How does a small helical protein grip a β-sheet surface where aromatic rings lie among positively charged side chains? The rings offer nonpolar surface to cover, while the charges beside them need either water or a polar partner. This is the problem posed by a site on the CST complex subunit Stn1 N-terminal domain-containing protein from Agaricomycetes.

Target sequence: MDMSDGDAVMENRASESEQEARRGTTVADTEINIRTSTVPSRDSFRDIQVKVHIRRPERDSWVYLGRALVSQEVIGQSSRVVIRSVTSGKIMVVFGEISDLQAEKRGNFVVVGCVEGSRVVSWSLNALNNSETLRLLASIELACYKCKQALVDPRMHSKARRRIERVIKEDRRRRHRRRKDQEDMVDAFSRQNLEEAREVII

Starting minibinder, 80 residues: GEEEDEELKEFKHEMLHLFLVQRFRELGIYFSEELLSNLKLFMRLIMEIFEEMGMNFDEMMELSDEQVEIVARRLQAKLQ

Folding the sequences together gives this model.
Amino acid sequence: MDMSDGDAVMENRASESEQEARRGTTVADTEINIRTSTVPSRDSFRDIQVKVHIRRPERDSWVYLGRALVSQEVIGQSSRVVIRSVTSGKIMVVFGEISDLQAEKRGNFVVVGCVEGSRVVSWSLNALNNSETLRLLASIELACYKCKQALVDPRMHSKARRRIERVIKEDRRRRHRRRKDQEDMVDAFSRQNLEEAREVII
Amino acid sequence: GEEEDEELKEFKHEMLHLFLVQRFRELGIYFSEELLSNLKLFMRLIMEIFEEMGMNFDEMMELSDEQVEIVARRLQAKLQ
């Protein structure tokens, strides 16, 4: 039956999840250093080359940020994905267990919608080929999987995931509508200018 | 469906457009802001050039400096 009716009441879940994930991450970081110090944490992960675009919540246009390297950092039973600019060496974004996001593959792009309240920051990560794109998608999905939450309260985990999906779909719908409205306005303006030009030319 | 296919195409073209503009800037290759901001015209000409060069989309996103210069020269020729 429709479980989404409780989502408004369960929106506090996202705040509680962030608090829980933050506490868990801190404790896990300390304990992981003890258990994983003898095993290289990145031996099995080859960095992934990507071209990065961002679309911020307040803008409808994408911005190209340049080339980056995607690395995986293992912290106990969890991981995070770190994306660093090749040019500046600075971290562009980190995807981890506290992230509320949805990632999808569009050809050789992984598009990541990151939810902050009702706002969405969108990332586009263009990998070199299909296999690298699939590795990238899998790494992001693994890093953001809320393992502890899913085990303790699977129903709340599912509701939180559906809320994230809904926020992203709504953001896409609103952006699509604005783009169509802009196209209609440009078409109307062009028609008006043609009519004015006709009136001037004798 | 058809709406999703068109949306994907528009997405890919926007990504390619922004990438190419930055590659031109990096190599000091100049085009007017009027052209660079006209997505429809820019992408129509670019796609013609890539078709003539026999390049698929992934190759378009991985241009060498030499290839960027070739694309720029062909774009300049089409603007004559």
């Amino acid at each position: 039956m429709d479980m989404s009716d409780g989502d408004a009441v369960m929106e506090n879940r996202a705040s509680e999840s962030e608090q829980e994930a933050r506490r868990g991450t801190t404790v896990a970081d300390t304990e992981i250093n003890i258990r994983t110090s003898t095993v290289p944490s990145r031996d099995s992960f080859r960095d992934i080359q990507v071209k990065v675009h961002i679309r911020r919540p307040e803008r409808d246009s994408w911005v190209y940020l340049g080339r980056a390297l995607v690395s995986q950092e293992v912290i106990g039973q969890s991981s995070r994905v770190v994306i660093r600019s090749v040019t500046s060496g600075k971290i562009m974004v980190v995807f981890g267990e506290i992230s509320d996001l949805q990632a999808e593959k569009r050809g050789n792009f992984v598009v990541v919608g990151c939810v902050e309240g009702s706002r969405v920051v969108s990332w586009s990560l263009n990998a070199l080929n299909n296999s690298e794109t699939l590795r990238l998608l899998a790494s992001i999905e693994l890093a953001c999987y809320k393992c502890k939450q899913a085990l303790v309260d699977p129903r709340m985990h599912s509701k939180a995931r559906r809320r994230i999906e809904r926020v992203i779909k709504e953001d896409r719908r609103r952006r699509h509508r604005r783009r169509k409205d802009q196209e209609d306005m440009v078409d109307a303006f062009s028609r008006q200018n043609l009519e004015e030009a006709r009136e001037v030319i004798i | 469906g058809e709406e999703e296919d068109e949306e994907l195409k528009e997405f890919k073209h926007e990504m390619l457009h922004l990438f190419l503009v930055q590659r031109f800037r990096e190599l000091g290759i100049y085009f007017s802001e009027e052209l660079l901001s006209n997505l429809k015209l820019f992408m129509r000409l670019i796609m013609e050039i890539f078709e003539e060069m026999g390049m698929n989309f992934d190759e378009m996103m991985e241009l060498s400096d030499e290839q960027v210069e070739i694309v720029a020269r062909r774009l300049q020729a089409k603007l004559q």

Every binding outcome here is computed from predicted structures, and neither structures nor outcomes are measured.

In the starting design, the binder's first helix lays Phe11, Met15, Leu18 and Phe19 across a target surface that includes His53, Trp62, Tyr64 and Phe109. The binder's fourth helix and the following loop add Phe57, Met61 and Glu62, near target Phe109 and Lys51. Each variant makes one mutation in the running best, initially the starting design, and is compared with it.

Q: What happens to binding with serine in place of the binder's Met15?

A: It likely goes down sharply. Met15 rests against target His53, Trp62 and Phe109 and makes a backbone hydrogen bond with His53. With serine, no reliable bound arrangement emerges, probably because so short and polar a side chain cannot fill the space among the rings.

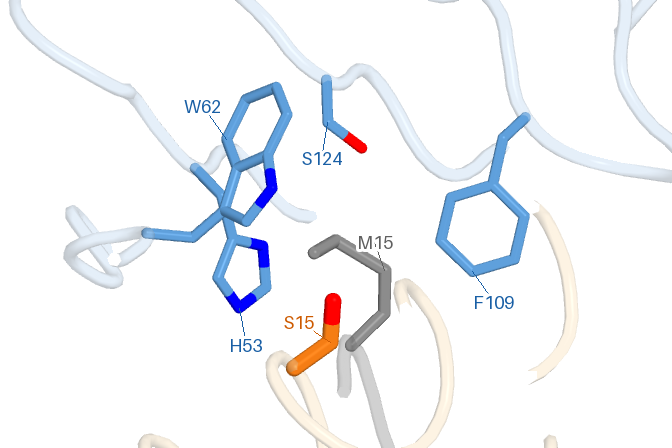
Serine (orange) in place of Met15 (gray), with target His53, Trp62, Phe109 and Ser124 in blue. Each close-up shows one of several predicted models, with close polar atoms joined by dashes; the discussion ignores those that don't recur across predictions.

Q: How would aspartate in place of Met61 change the binder's engagement with the target?

A: It greatly weakens predicted engagement. Met61, on the fourth helix, lies against target Lys51 and forms a backbone hydrogen bond with it. The variant cannot be placed with confidence. Although aspartate could pair with lysine, its short, charged side chain may be costly to shield from water here.

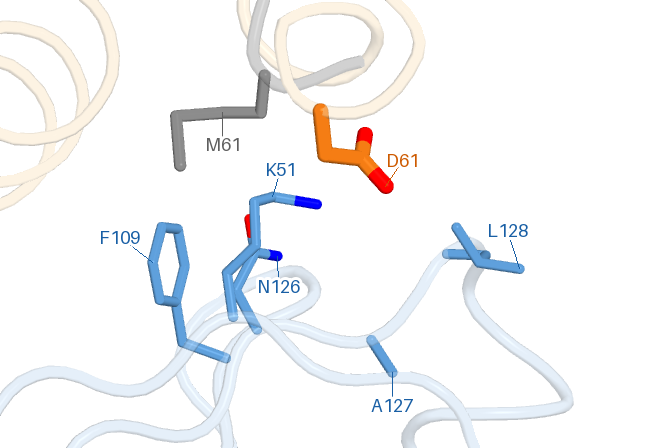
Aspartate in place of Met61, laid onto the earlier pose beside target Lys51, Phe109, Asn126 and Leu128.

Q: What's the binding outcome of aspartate in place of the binder's Phe11?

A: A large predicted reduction. Phe11 nestles among target Trp62, Arg106, Phe109, Val111 and Ser124. The variant docks differently, with its aspartate forming salt bridges to target Arg55 and Arg172. Those pairings apparently cannot make up for the lost nonpolar packing.

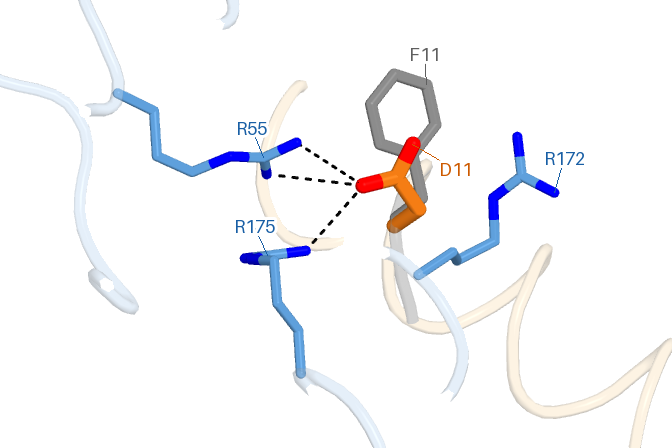
Aspartate in place of Phe11, with the old binder laid onto the new pose near target Arg55, Arg172 and Arg175.

Q: Might you tell me whether tyrosine in place of Glu14 makes this a weaker binder?

A: Yes, it is predicted to be far weaker. Glu14, on the first helix, leans on target Trp62 and hydrogen-bonds to its backbone. Tyrosine leaves no dependable pose, perhaps because its bulky ring fits poorly so close to that target loop.

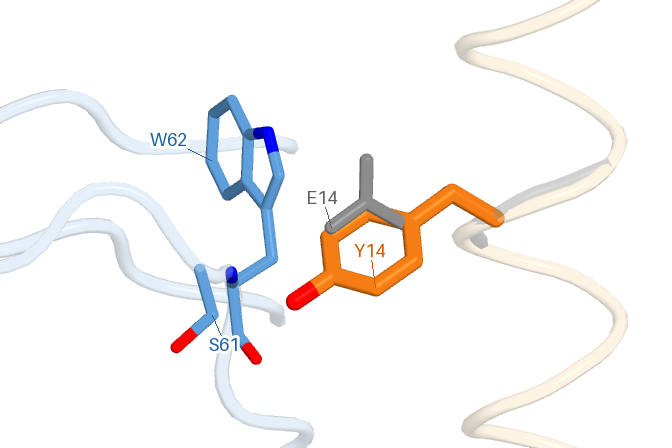
Tyrosine in place of Glu14, laid onto the earlier pose beside target Ser61 and Trp62.

Q: What happens to binding with valine in place of the binder's Phe19?

A: It likely falls steeply. Phe19 contacts target Lys51 and Tyr64, whereas the valine variant finds no convincing placement. Valine may be too short to reach them, and its β-branched shape is also less suited to a helix.

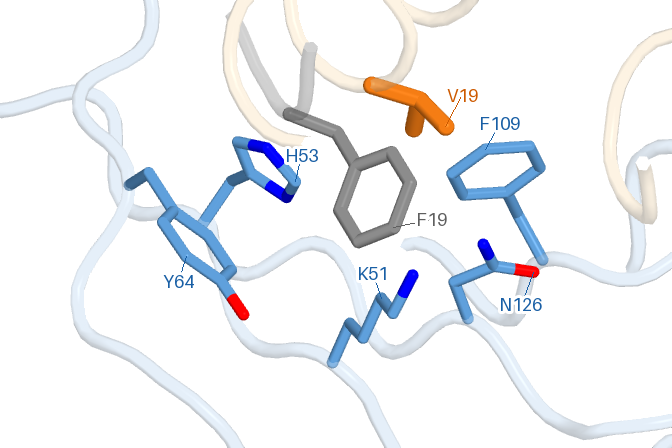
Valine in place of Phe19, with target Lys51, His53, Tyr64, Phe109 and Asn126.

Q: How would tyrosine in place of Phe19 change the binder's engagement?

A: It strengthens modelled engagement, and this variant becomes the running best. Tyrosine meets target Lys51 and Tyr64 just as phenylalanine does, so the contacts do not explain the gain. Taken with valine, the result suggests that an aromatic ring suits this position.

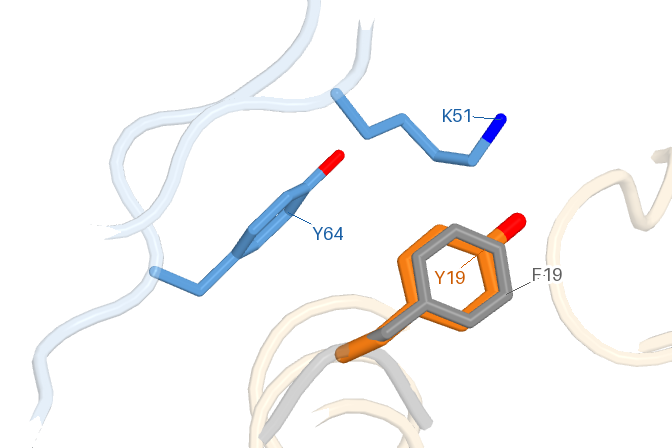
Tyrosine in place of Phe19, with target Lys51 and Tyr64.

Q: What's the binding outcome of aspartate in place of Met61, now that the binder carries Tyr19?

A: Again a large predicted reduction. Methionine's packing and backbone hydrogen bond with target Lys51 give way to an uncertain pose. The gain at binder position 19 evidently cannot offset this mutation.

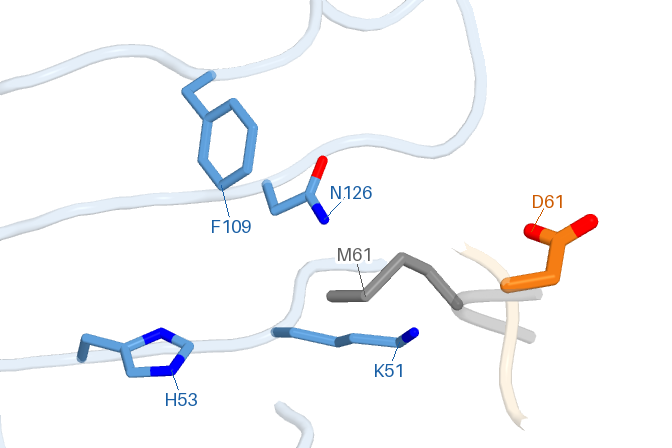
Aspartate in place of Met61, with target Lys51, His53, Phe109 and Asn126.

Q: I wonder, does leucine in place of Met15 make this a weaker binder?

A: Yes, much weaker by prediction. Where methionine fits among target His53, Trp62 and Phe109, leucine yields no trustworthy complex. Since serine also fares badly, the site seems to need methionine's long, flexible, unbranched shape, and hydrophobicity alone is not enough.

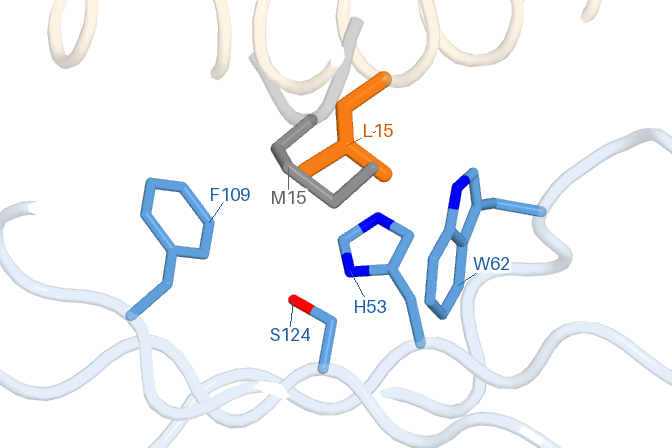
Leucine in place of Met15, with target His53, Trp62, Phe109 and Ser124.

Q: What happens to binding with asparagine in place of the binder's Glu62?

A: It likely goes up, and Asn62 joins Tyr19 in the running best. Glutamate at this loop position forms a salt bridge with target Lys51, while asparagine only grazes target Lys51 and Leu128. The contacts do not account for the improvement, though exposed salt bridges often contribute little because water competes for both charges.

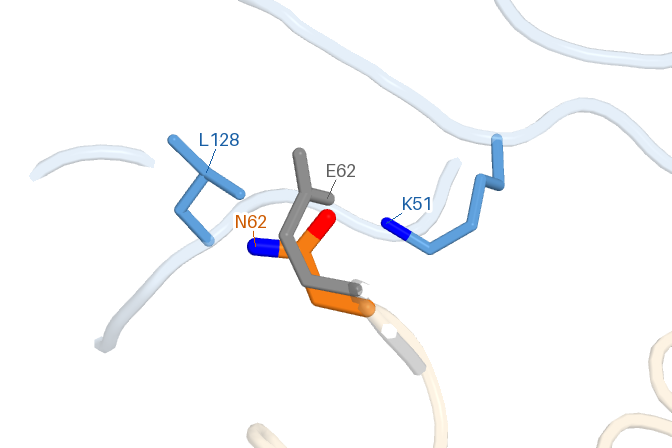
Asparagine in place of Glu62, with target Lys51 and Leu128.

Q: How would alanine in place of Leu18 change the binder's engagement?

A: It is predicted to strengthen engagement, and Ala18 is carried forward. Leucine touches target His53 and Trp62, whereas alanine touches Trp62 and Val63. Elsewhere, binder Leu8, Lys12 and Glu14 pick up packing against target Gly107, Phe109 and Trp62, respectively. Binder Tyr19 parts from target Lys51, and binder Asp58 and Met61 lose their hydrogen bonds to target Asn108 and Lys51. The smaller side chain may let the first helix settle better, at some expense to the fourth.

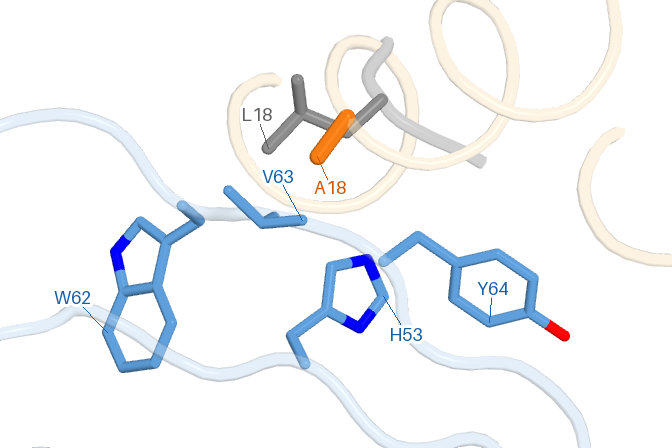
Alanine in place of Leu18, with target His53, Trp62, Val63 and Tyr64.

Q: What's the binding outcome of serine in place of the binder's Asn62?

A: No meaningful shift is predicted, so Asn62 stays. Serine turns a glancing contact with target Lys51 into a hydrogen bond, which may merely replace one that the lysine makes with water.

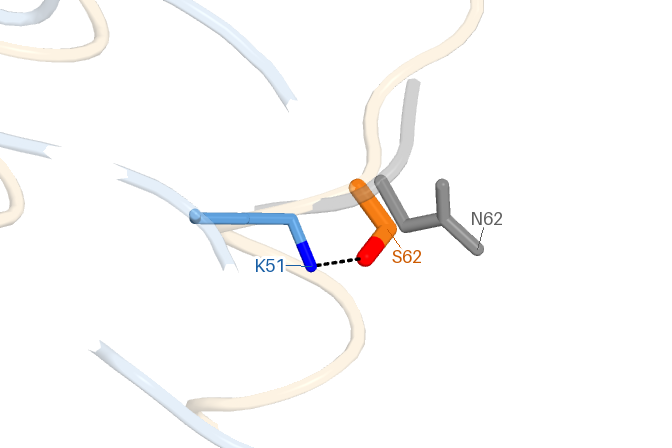
Serine in place of Asn62, with target Lys51.

Q: Could you tell me whether leucine in place of Phe11 makes this a weaker binder?

A: Not weaker, just about equivalent in the prediction, and Phe11 stays. Leucine keeps contact with target Arg106 and Phe109 but loses Trp62 and Val111, while binder Leu8 now reaches target Phe109. Set beside aspartate, this suggests that nonpolar bulk matters more here than the ring itself.

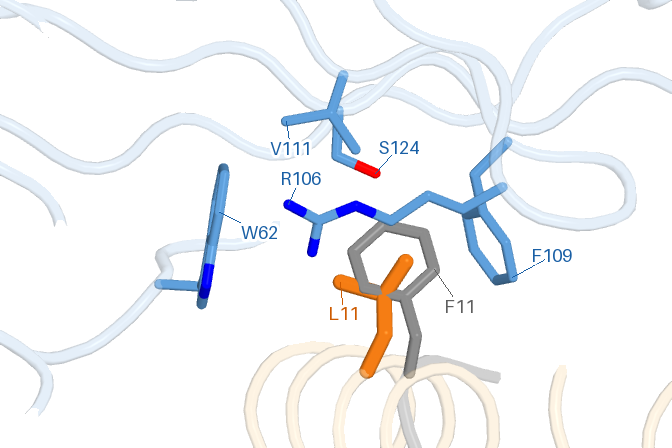
Leucine in place of Phe11, with target Trp62, Arg106, Phe109, Val111 and Ser124.

Q: What happens to binding with glutamine in place of the binder's Met61?

A: It likely stays put, and Met61 is retained. Glutamine still lies along target Lys51 and adds a hydrogen bond to target Asn126. Unlike aspartate, it is neutral and close to methionine in length, which may be why it is tolerated.

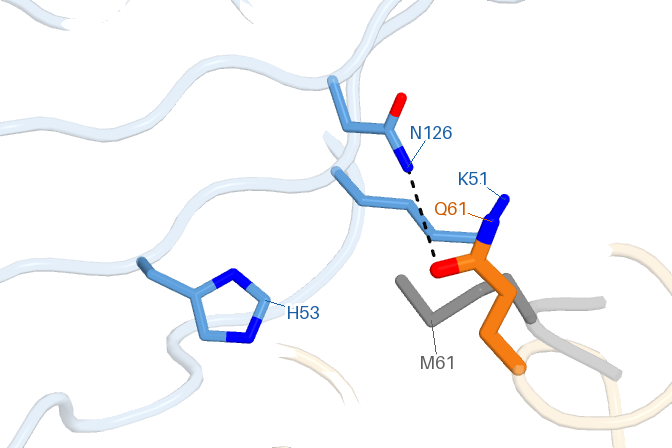
Glutamine in place of Met61, with target Lys51, His53 and Asn126.

Q: How would isoleucine in place of Ala18 change the binder's engagement?

A: It weakens computed engagement, so Ala18 remains. Isoleucine touches target His53 and Tyr64 as well as Trp62 and Val63, and binder Tyr19, Asp58 and Met61 regain the contacts they lose with alanine. However, binder Leu8, Lys12 and Met15 come away from target Gly107, Phe109 and Ser124, respectively. As with leucine, bulk here seems to hinder the seating of the first helix, even though the residue itself touches more of the target.

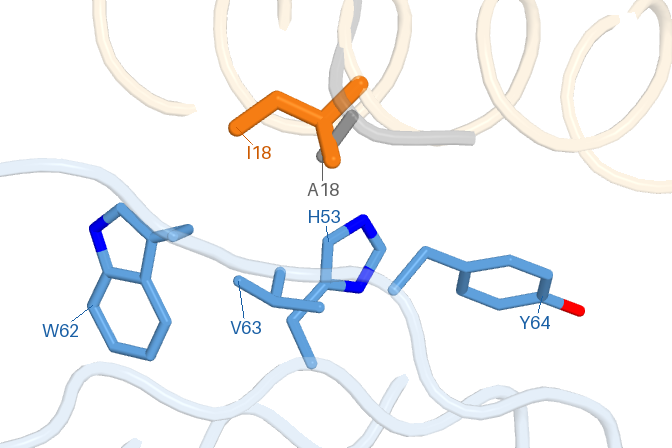
Isoleucine in place of Ala18, with target His53, Trp62, Val63 and Tyr64.

Q: What's the binding outcome of isoleucine in place of the binder's Gln22?

A: No appreciable shift is expected, and Gln22 is kept. Both side chains reach from the first helix to rest on target Tyr64, so making this contact more hydrophobic appears to bring no benefit.

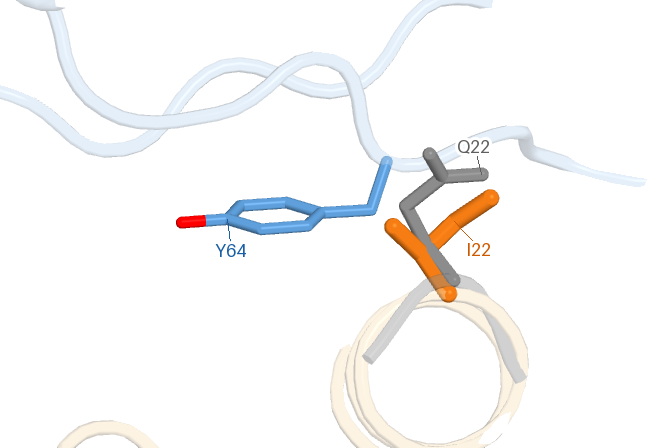
Isoleucine in place of Gln22, with target Tyr64.

Q: I wonder whether isoleucine in place of Phe57 makes this a weaker binder?

A: Not weaker, but roughly equal as modelled, and Phe57 stays. Phenylalanine, on the fourth helix, touches target Phe109, while isoleucine has no consistent partner. That meeting of rings probably contributes little.

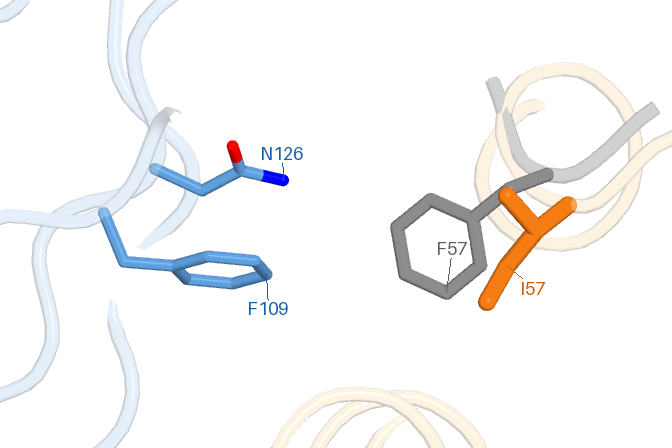
Isoleucine in place of Phe57, with target Phe109 and Asn126.

Q: What happens to binding with aspartate in place of the binder's Asn62?

A: It likely holds level, leaving the running best unchanged. Aspartate trades a faint contact with target Lys51 for a salt bridge to target Arg67. Binder Met61 recovers its backbone hydrogen bond to target Lys51, while binder Lys12 leaves target Phe109. Because aspartate, serine and asparagine fare alike, glutamate's drawback may be its length more than its charge.

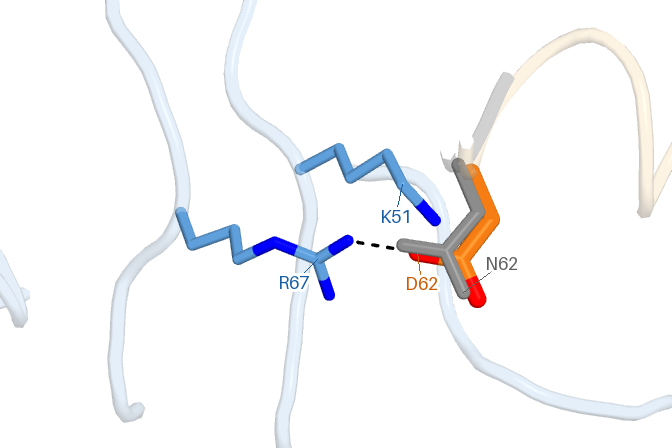
Aspartate in place of Asn62, with target Lys51 and Arg67.

Q: How would arginine in place of Phe57 change the binder's engagement?

A: It leaves predicted engagement essentially unchanged, and the mutation is not carried forward. Arginine gives up the contact with target Phe109 and finds no lasting replacement. As with isoleucine, the interface seems to depend little on this position.

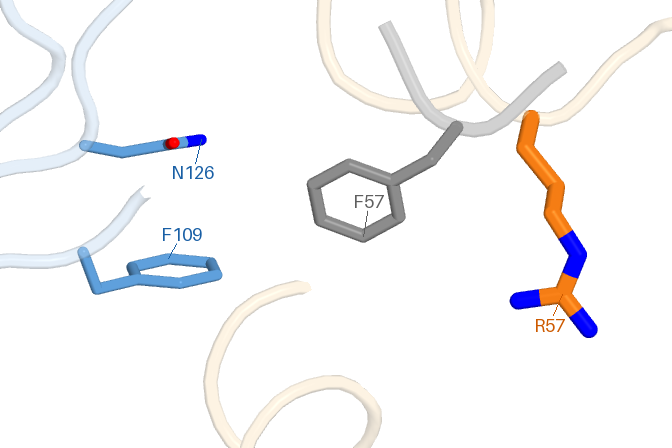
Arginine in place of Phe57, with target Phe109 and Asn126.

The best design overall has tyrosine in place of Phe19, asparagine in place of Glu62 and alanine in place of Leu18. Its predicted binding ranks far above that of the start, and its interface is modelled with confidence.

Final sequence: GEEEDEELKEFKHEMLHAYLVQRFRELGIYFSEELLSNLKLFMRLIMEIFEEMGMNFDEMMNLSDEQVEIVARRLQAKLQ

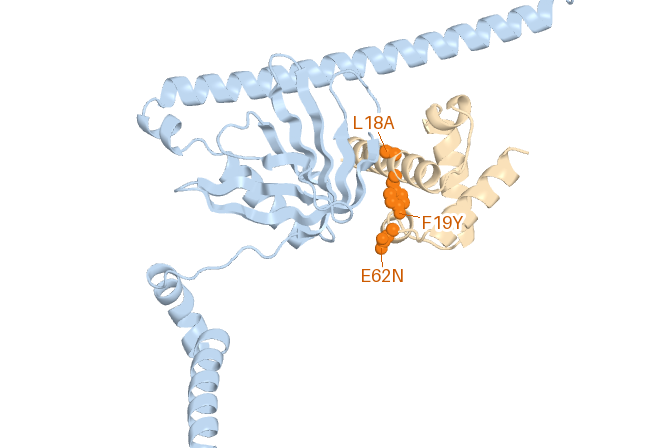
The whole final complex, with the target pale blue, the binder pale orange and the side chains that differ from the start as orange spheres.

The predictions favor a binder whose first helix sits snugly across target His53, Trp62, Tyr64 and Phe109. On that helix, they favor a sizeable nonpolar residue at position 11, either phenylalanine or leucine, with methionine at 15, a small residue such as alanine at 18, and an aromatic ring at 19, preferably tyrosine. Near target Lys51, they favor a long, neutral side chain at binder position 61, methionine or glutamine, followed by a short polar one at 62. Binder positions 22 and 57 tolerate the substitutions tried.

The choices to avoid in the binder, by these predictions, are aspartate at 11 or 61, tyrosine for the glutamate at 14, serine or leucine at 15, branched bulk at 18, valine at 19 and glutamate at 62. An added hydrogen bond or salt bridge brings no clear predicted gain in these variants, so side-chain size and shape along the first helix appear to deserve attention first.